Side-chain swaps in a nanobody against a MazG-like protein

The target is a bacterial NTP pyrophosphohydrolase MazG-like domain-containing protein.

Target sequence: MGTGERSDMEDATGAGDRDSYATMLAAVQRFHDKHRFRETGGEELTYRIALMAEELGEISSCVTKGKDLEHLAEECADLFILLLGTAISARFDLRDAFWAKMERLMRREARMINGRIRVSEFRDT

Starting nanobody, numbered sequentially along the chain: QLQLVESGGGLVQAGGSMRLSCAASRNTRTFVVGWHRQAPGKQRELVAKILSSRTYYADSVKGRFTISRDNTKNTVYLQMNSLKVEDTAVYYCAAFRPLKAETYWGQGTQVTVSS

Predicted structure:
Amino acid sequence: MGTGERSDMEDATGAGDRDSYATMLAAVQRFHDKHRFRETGGEELTYRIALMAEELGEISSCVTKGKDLEHLAEECADLFILLLGTAISARFDLRDAFWAKMERLMRREARMINGRIRVSEFRDT
Amino acid sequence: QLQLVESGGGLVQAGGSMRLSCAASRNTRTFVVGWHRQAPGKQRELVAKILSSRTYYADSVKGRFTISRDNTKNTVYLQMNSLKVEDTAVYYCAAFRPLKAETYWGQGTQVTVSS
């Protein structure tokens, strides 16, 4: 099992556990608890969809107004936080959904659905 | 880049009613919008807030005050009933989005409740 040699790879980034999905989700859960979103309506799905739509507009504004990459990264982080918060709010496992989707995409299954070929048939490059 | 303008304050006798308005320069659907008040010599305190369709009230005003939002007019209201001398304060409208650093404040409207 993992010995000192594995610590070399894990310590090289200095990131430790903070970059795991579980750690990020827990951080978003604490943020939701701080603001009491469940009690105050902040976890209602229609509200969260509006938040994400607005955030996408702010990301788009970074491109159309020529803002630097630091601003773009900040707005993208906001959208990422909203996605994790939506998984919390609607009580689904976004990580499982992500891996199920990625597994299908990486298998590149060419399934004919109603006589159509899906875009996922393009080869990896 | 949100402007908030309060109106509706003034002098009212104890037991009376008053409605404050907070007009916003754009739709506040994605904001937490709240009313705060500051009495002379006191710290500013949250009175009521609205997020999505849910409301919150301080214990001191619960049952007497009602916050509501009219998105077609970009306006948030505070209906204040059964007013007490203790409700005398400058009332401020504030709005923020929890993921953003900015909190937007109005300039305040004075409410004076006389006995």

All structures and outcomes here are computed predictions, and none has been confirmed by experiment.

Q: Does R54->K in CDR2 confer improved predicted recognition of the target?

A: No; predicted recognition is about the same, so the starting design remains the parent sequence. Lysine still rests against target T40 and G41. It gives up arginine's salt bridge to E44 and hydrogen bond to the E39 backbone, which suggests that neither is essential.

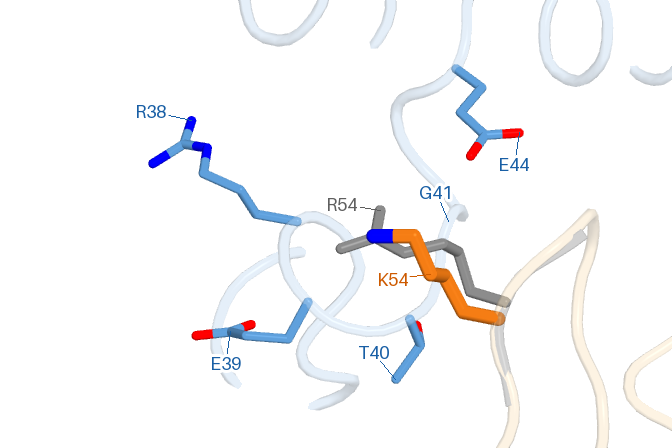
R54->K beside target E39, T40, G41 and E44, with the old side chain gray, the new one orange and target residues blue. The close-ups each come from a single predicted structure, whose polar contacts are dashed; the description keeps to bonds found in a majority of the models.

Q: If P98->F were made in CDR3, would predicted binding suffer?

A: No, it would improve, and this candidate becomes the parent sequence. Like proline, phenylalanine lies against target H35 and F37, but its larger ring may suit these aromatic neighbours better. Binder R29 also gains contact with target A50, and binder S53 adds a backbone hydrogen bond to target E44.

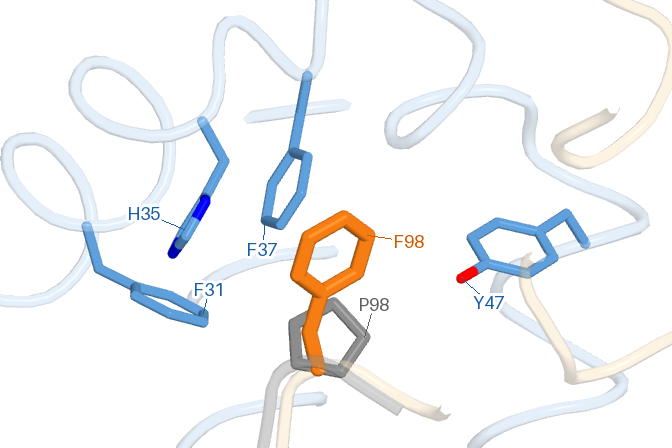
P98->F among target F31, H35, F37 and Y47.

Q: In which direction does R29->W in CDR1 shift predicted affinity?

A: Downward; affinity is expected to drop. Arginine sits against target A50, whereas tryptophan only grazes T46, Y47 and A50. Binder L51 and S53 also lose contacts, so the bulky ring may unsettle CDR2.

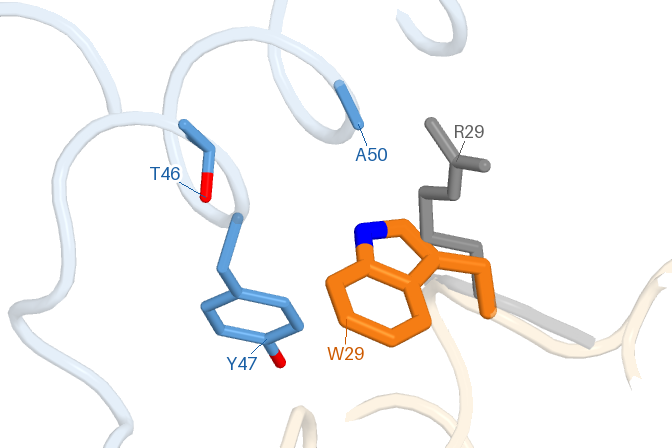
R29->W near target T46, Y47 and A50.

Q: Is S52->M in CDR2 deleterious to modelled binding?

A: Yes, severely. Methionine keeps serine's contact with target Y47 but loses its hydrogen bond to E44. Binder T30 gains a backbone hydrogen bond to target Y47, while binder R26, R29 and L51 lose contacts, as though the longer side chain shifts the fit.

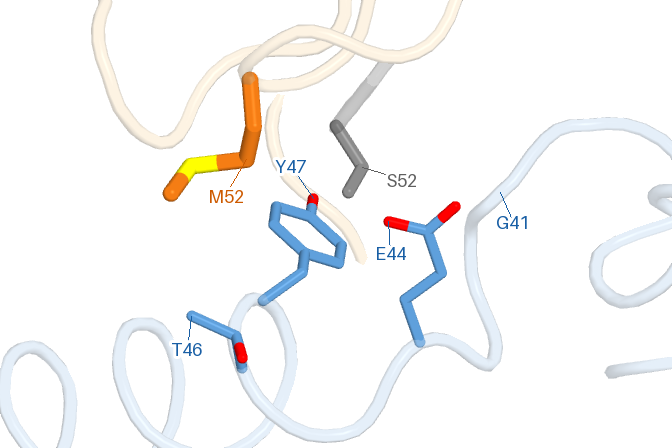
S52->M beside target G41, E44, T46 and Y47.

Q: Does R26->K + R54->L make this nanobody a weaker predicted binder?

A: Yes, much weaker. In CDR1, the shorter lysine loses the salt bridge to target E54. Leucine stays against target T40, G41 and E44 but lacks arginine's polar links to E39 and E44. The cost cannot be divided between the swaps.

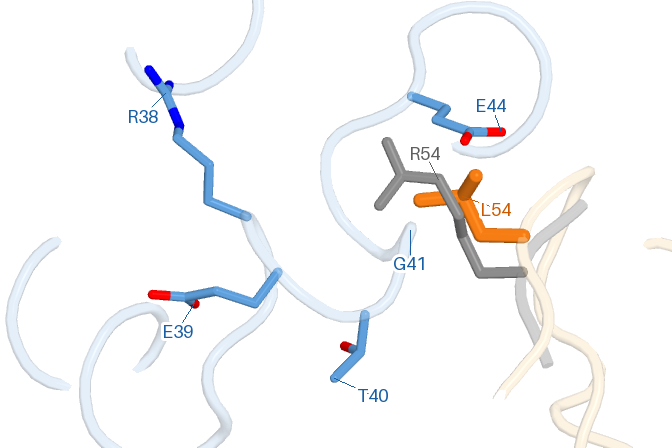
R54->L beside target E39, T40, G41 and E44.

Q: Does R54->K + F98->L confer improved predicted recognition?

A: No, it worsens sharply. Lysine again drops the polar links to target E39 and E44, while leucine meets target F37 and Y47 but leaves H35. Since R54->K was neutral earlier, suspicion falls on the missing aromatic ring, although the swaps may interact.

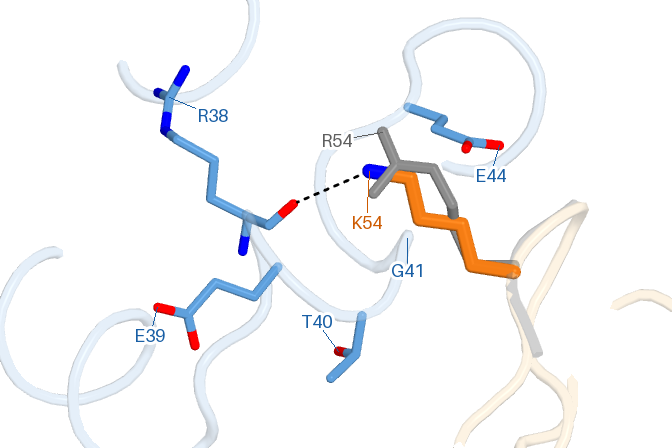
R54->K near target E39, T40, G41 and E44.

Q: If S52->K + K100->R were made, would modelled binding suffer?

A: Yes, greatly, and the candidate cannot be placed reliably on the target. In the parent sequence, S52 hydrogen-bonds to target E44, and K100 in CDR3 pairs with the acidic target residues E55, E58, E75 and D78. Either site might object to a larger side chain.

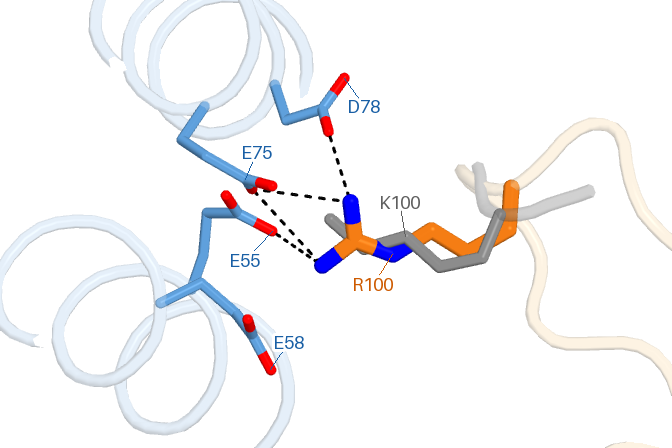
K100->R among target E55, E58, E75 and D78.

Q: In which direction does F98->I shift predicted affinity?

A: Downward; affinity is expected to fall. Isoleucine keeps target F37 but trades H35 for target L51, and binder R29 leaves target A50. A branched aliphatic group seems to span H35 and F37 less well than a flat ring.

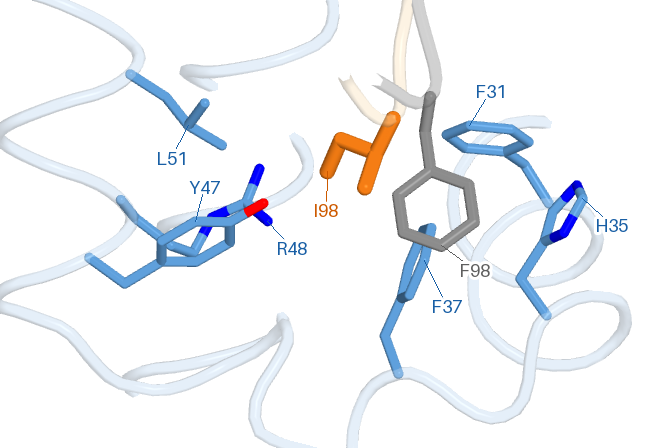
F98->I among target F31, H35, F37, Y47 and L51.

Q: Is S52->K alone deleterious to predicted binding?

A: Yes, strongly, and no dependable bound arrangement emerges. Lysine may be too long for serine's place beside target E44 and Y47, despite its complementary charge. This swap could account for the earlier paired result, leaving the effect of K100->R unknown.

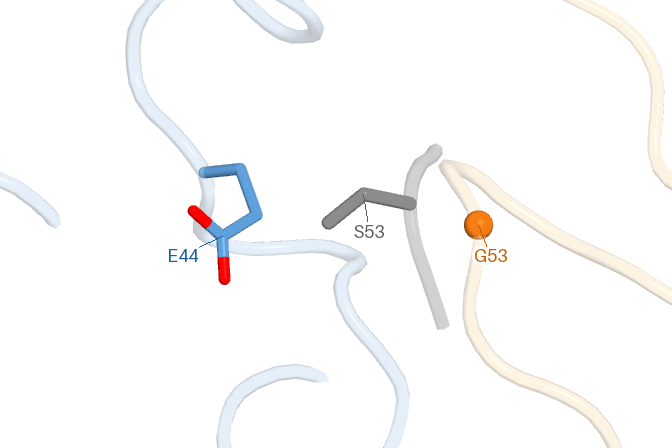
S53->G beside target E44.



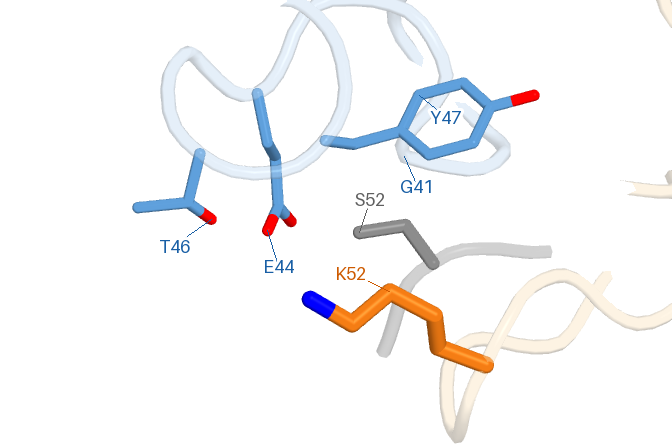
S52->K near target G41, E44, T46 and Y47.

Q: Does R26->K + S53->G, tried just before S52->K on the same parent sequence, make this a weaker predicted binder?

A: Yes, weaker. Lysine again forfeits the salt bridge to target E54, and glycine in CDR2 loses serine's side-chain and backbone hydrogen bonds to target E44. Binder L51 also leaves target T40. Either swap, or both, could be responsible.

Q: Does V32->E + S52->A confer improved predicted recognition?

A: Yes, it improves, and both swaps join the parent sequence. Alanine gives up serine's hydrogen bond but nestles against target G41, E44 and Y47, suggesting that small size matters more here than a hydroxyl. Binder position 32 in CDR1 makes no lasting target contact before or after. Neither swap is tested alone, so neither can take the credit.

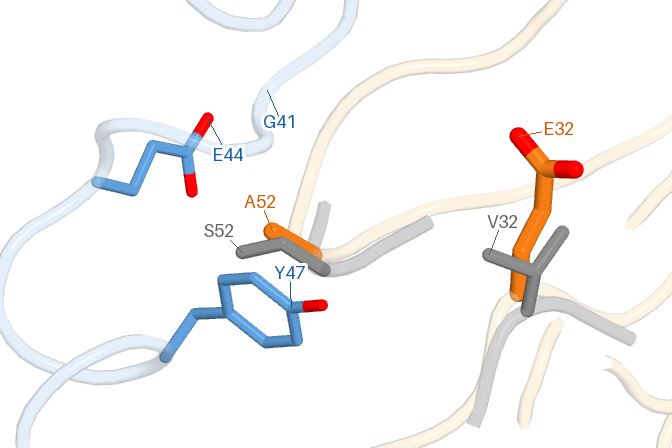
V32->E + S52->A, with target G41, E44 and Y47.

Q: If A52->K were made, would predicted binding suffer?

A: Yes, badly. Alanine's fit against target G41, E44 and Y47 gives way to a complex too uncertain to interpret. Crowding by the long lysine is again a plausible cause.

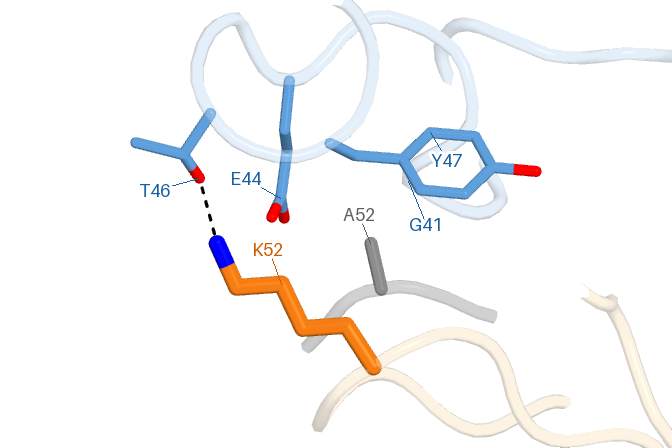
A52->K beside target G41, E44, T46 and Y47.

Q: In which direction does A52->L + R97->T shift predicted affinity?

A: Steeply downward, with no trustworthy placement of the binder. Leucine adds bulk where alanine meets target G41, E44 and Y47, and neutral threonine in CDR3 cannot reproduce arginine's salt bridge to target E54. Both changes may contribute.

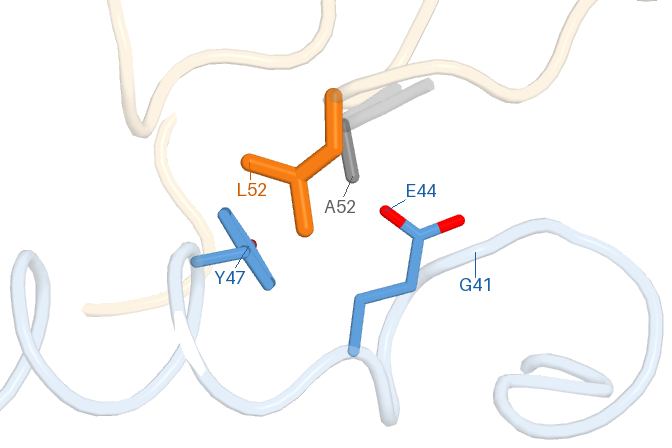
A52->L laid onto the parent sequence's pose, near target G41, E44 and Y47.

Q: Is R54->K deleterious to predicted binding in the current parent sequence?

A: No, it is roughly neutral and is not carried forward. Lysine loses the hydrogen bond to the target E39 backbone but still lies along T40 and G41. Either long, basic side chain appears to serve.

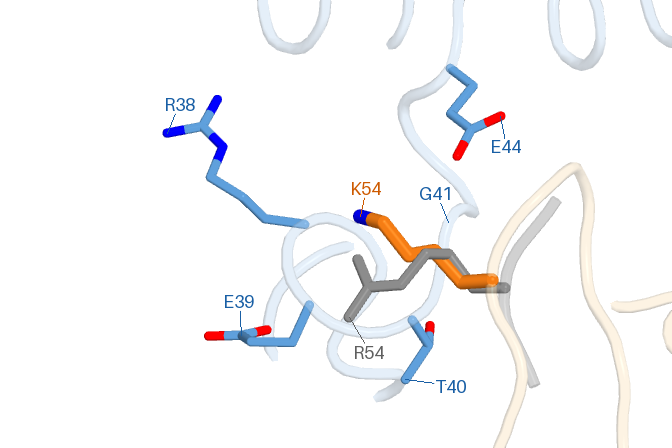
R54->K alongside target E39, T40, G41 and E44.

Q: Does R26->K + A52->K make this a weaker predicted binder?

A: Yes, far weaker, and its position on the target is unresolved. The salt bridge from binder R26 to target E54 is at risk, but A52->K alone already causes a large drop, so little can be inferred about position 26.

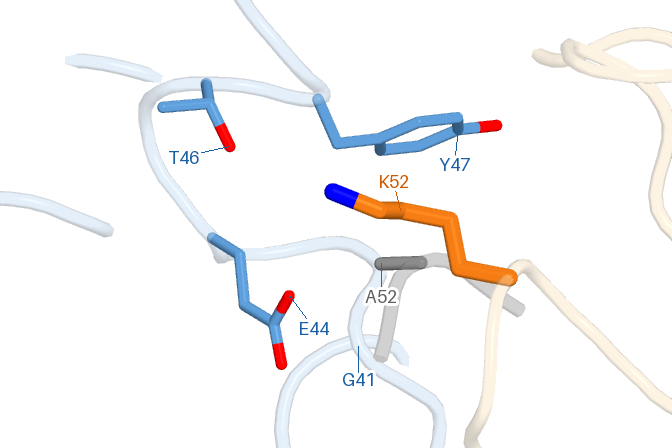
A52->K near target G41, E44, T46 and Y47.

Q: Does L99->K in CDR3 confer improved predicted recognition?

A: No, it worsens. Leucine rests on target D78, I81 and L82. Lysine leaves the hydrophobic I81 and L82 and forms salt bridges with target E55, E75 and D78, which binder K100 then loses. The new charge apparently just displaces its neighbour, at the price of nonpolar packing.

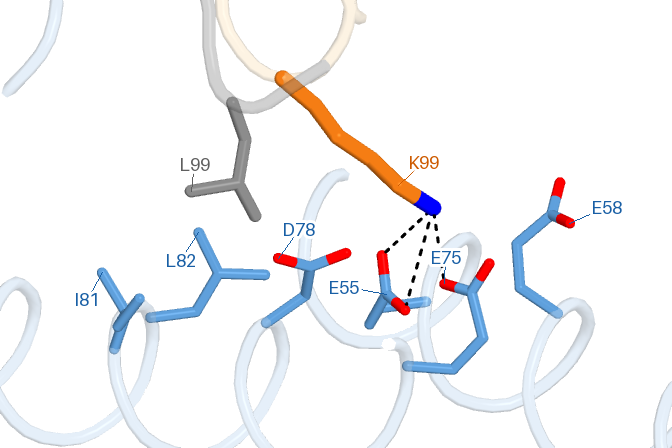
L99->K among target E55, E75, D78, I81 and L82.

Q: If R26->K + L51->E were made, would modelled binding suffer?

A: Yes, heavily, and no reliable complex is predicted. Binder L51 in CDR2 normally covers target T40, G41, G42 and Y47, where burying a negative charge would probably be costly. Losing the R26 salt bridge to target E54 could add to the harm.

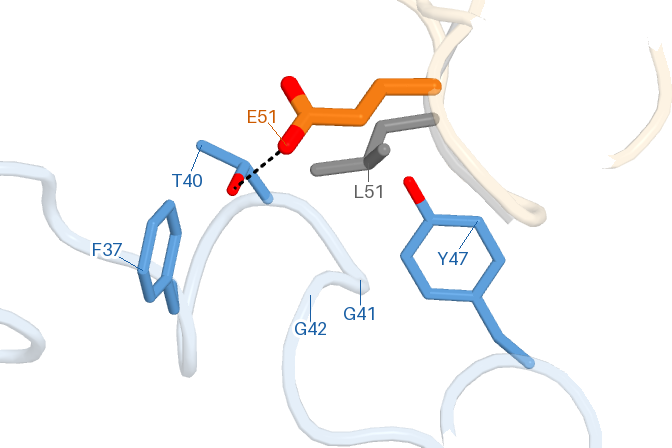
Binder L51->E beside target F37, T40, G41, G42 and Y47.

Q: In which direction does A52->H shift predicted affinity?

A: Downward; affinity is expected to drop. Histidine hydrogen-bonds to target E44 and T46 and keeps Y47, but leaves G41. Binder L51 loses target G41 and G42, and binder S53 loses its backbone bond to target E44. The new bonds seem not to repay the disturbance to CDR2.

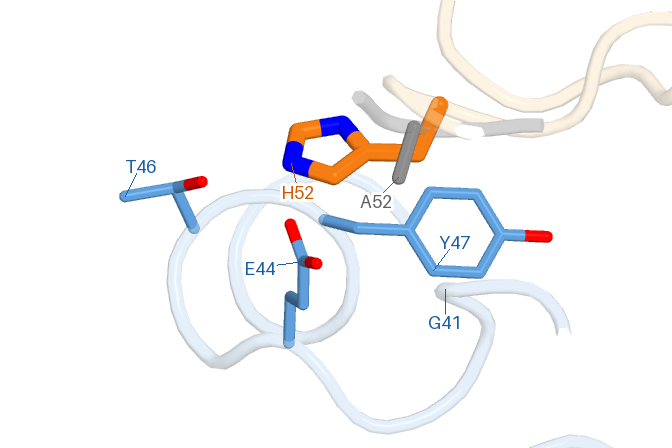
A52->H among target G41, E44, T46 and Y47.

Q: Is T30->W in CDR1 deleterious to predicted binding?

A: Yes, very much so, leaving no credible bound structure. Threonine fits against target A50, L51 and E54 and hydrogen-bonds to E54. Tryptophan is probably too large for this close approach to the helix.

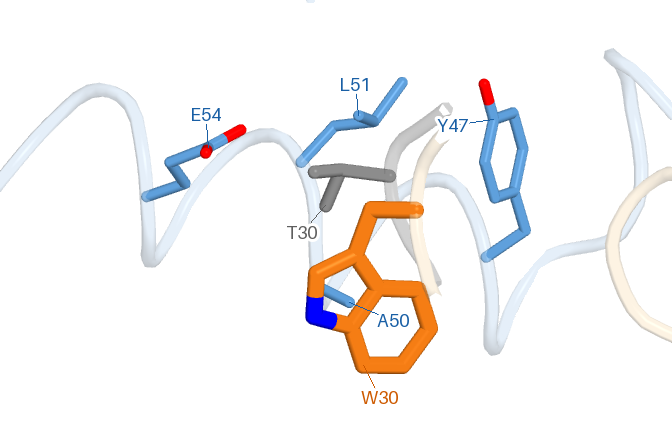
T30->W near target Y47, A50, L51 and E54.

The best candidate overall carries V32->E + S52->A + P98->F. It is predicted to bind far better than the starting design, and its interface is modelled with confidence.

Final sequence: QLQLVESGGGLVQAGGSMRLSCAASRNTRTFEVGWHRQAPGKQRELVAKILASRTYYADSVKGRFTISRDNTKNTVYLQMNSLKVEDTAVYYCAAFRFLKAETYWGQGTQVTVSS

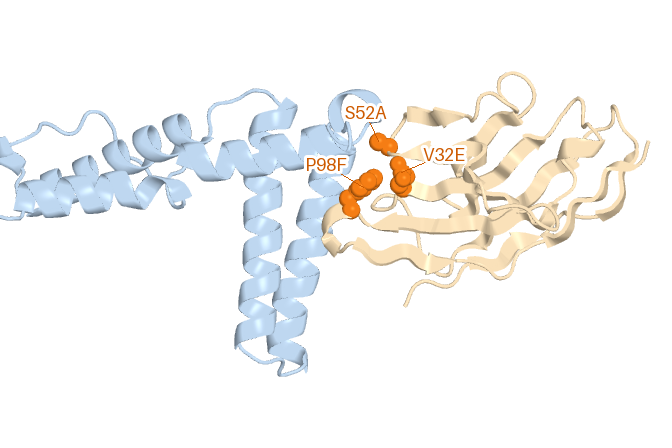
The whole final complex, with the target pale blue, the binder pale orange and the side chains that differ from the start as orange spheres.

In CDR3, the predictions favor an aromatic ring at binder position 98 against target H35 and F37, leucine at 99 against target I81 and L82, and lysine at 100 facing target E55, E75 and D78. Target E54 is held by binder R26, R97 and the compact T30. The roles of R26, R97 and K100 are less certain, because they are only changed alongside other swaps.

In CDR2, the predictions favor a close fit to the target's G41 to E44 loop and Y47. The best candidate achieves this with hydrophobic L51, a very small residue at 52, hydrogen-bonding S53 and a long basic residue at 54, where arginine and lysine fare alike. Its alanine at 52 comes together with E32, whose contribution the contacts do not explain.

The predictions argue against bulk at binder positions 30 and 52, tryptophan at 29, and charge in place of leucine at 99 and probably at 51. Judge any new hydrogen bond or salt bridge by what its neighbours lose as well as by what it adds.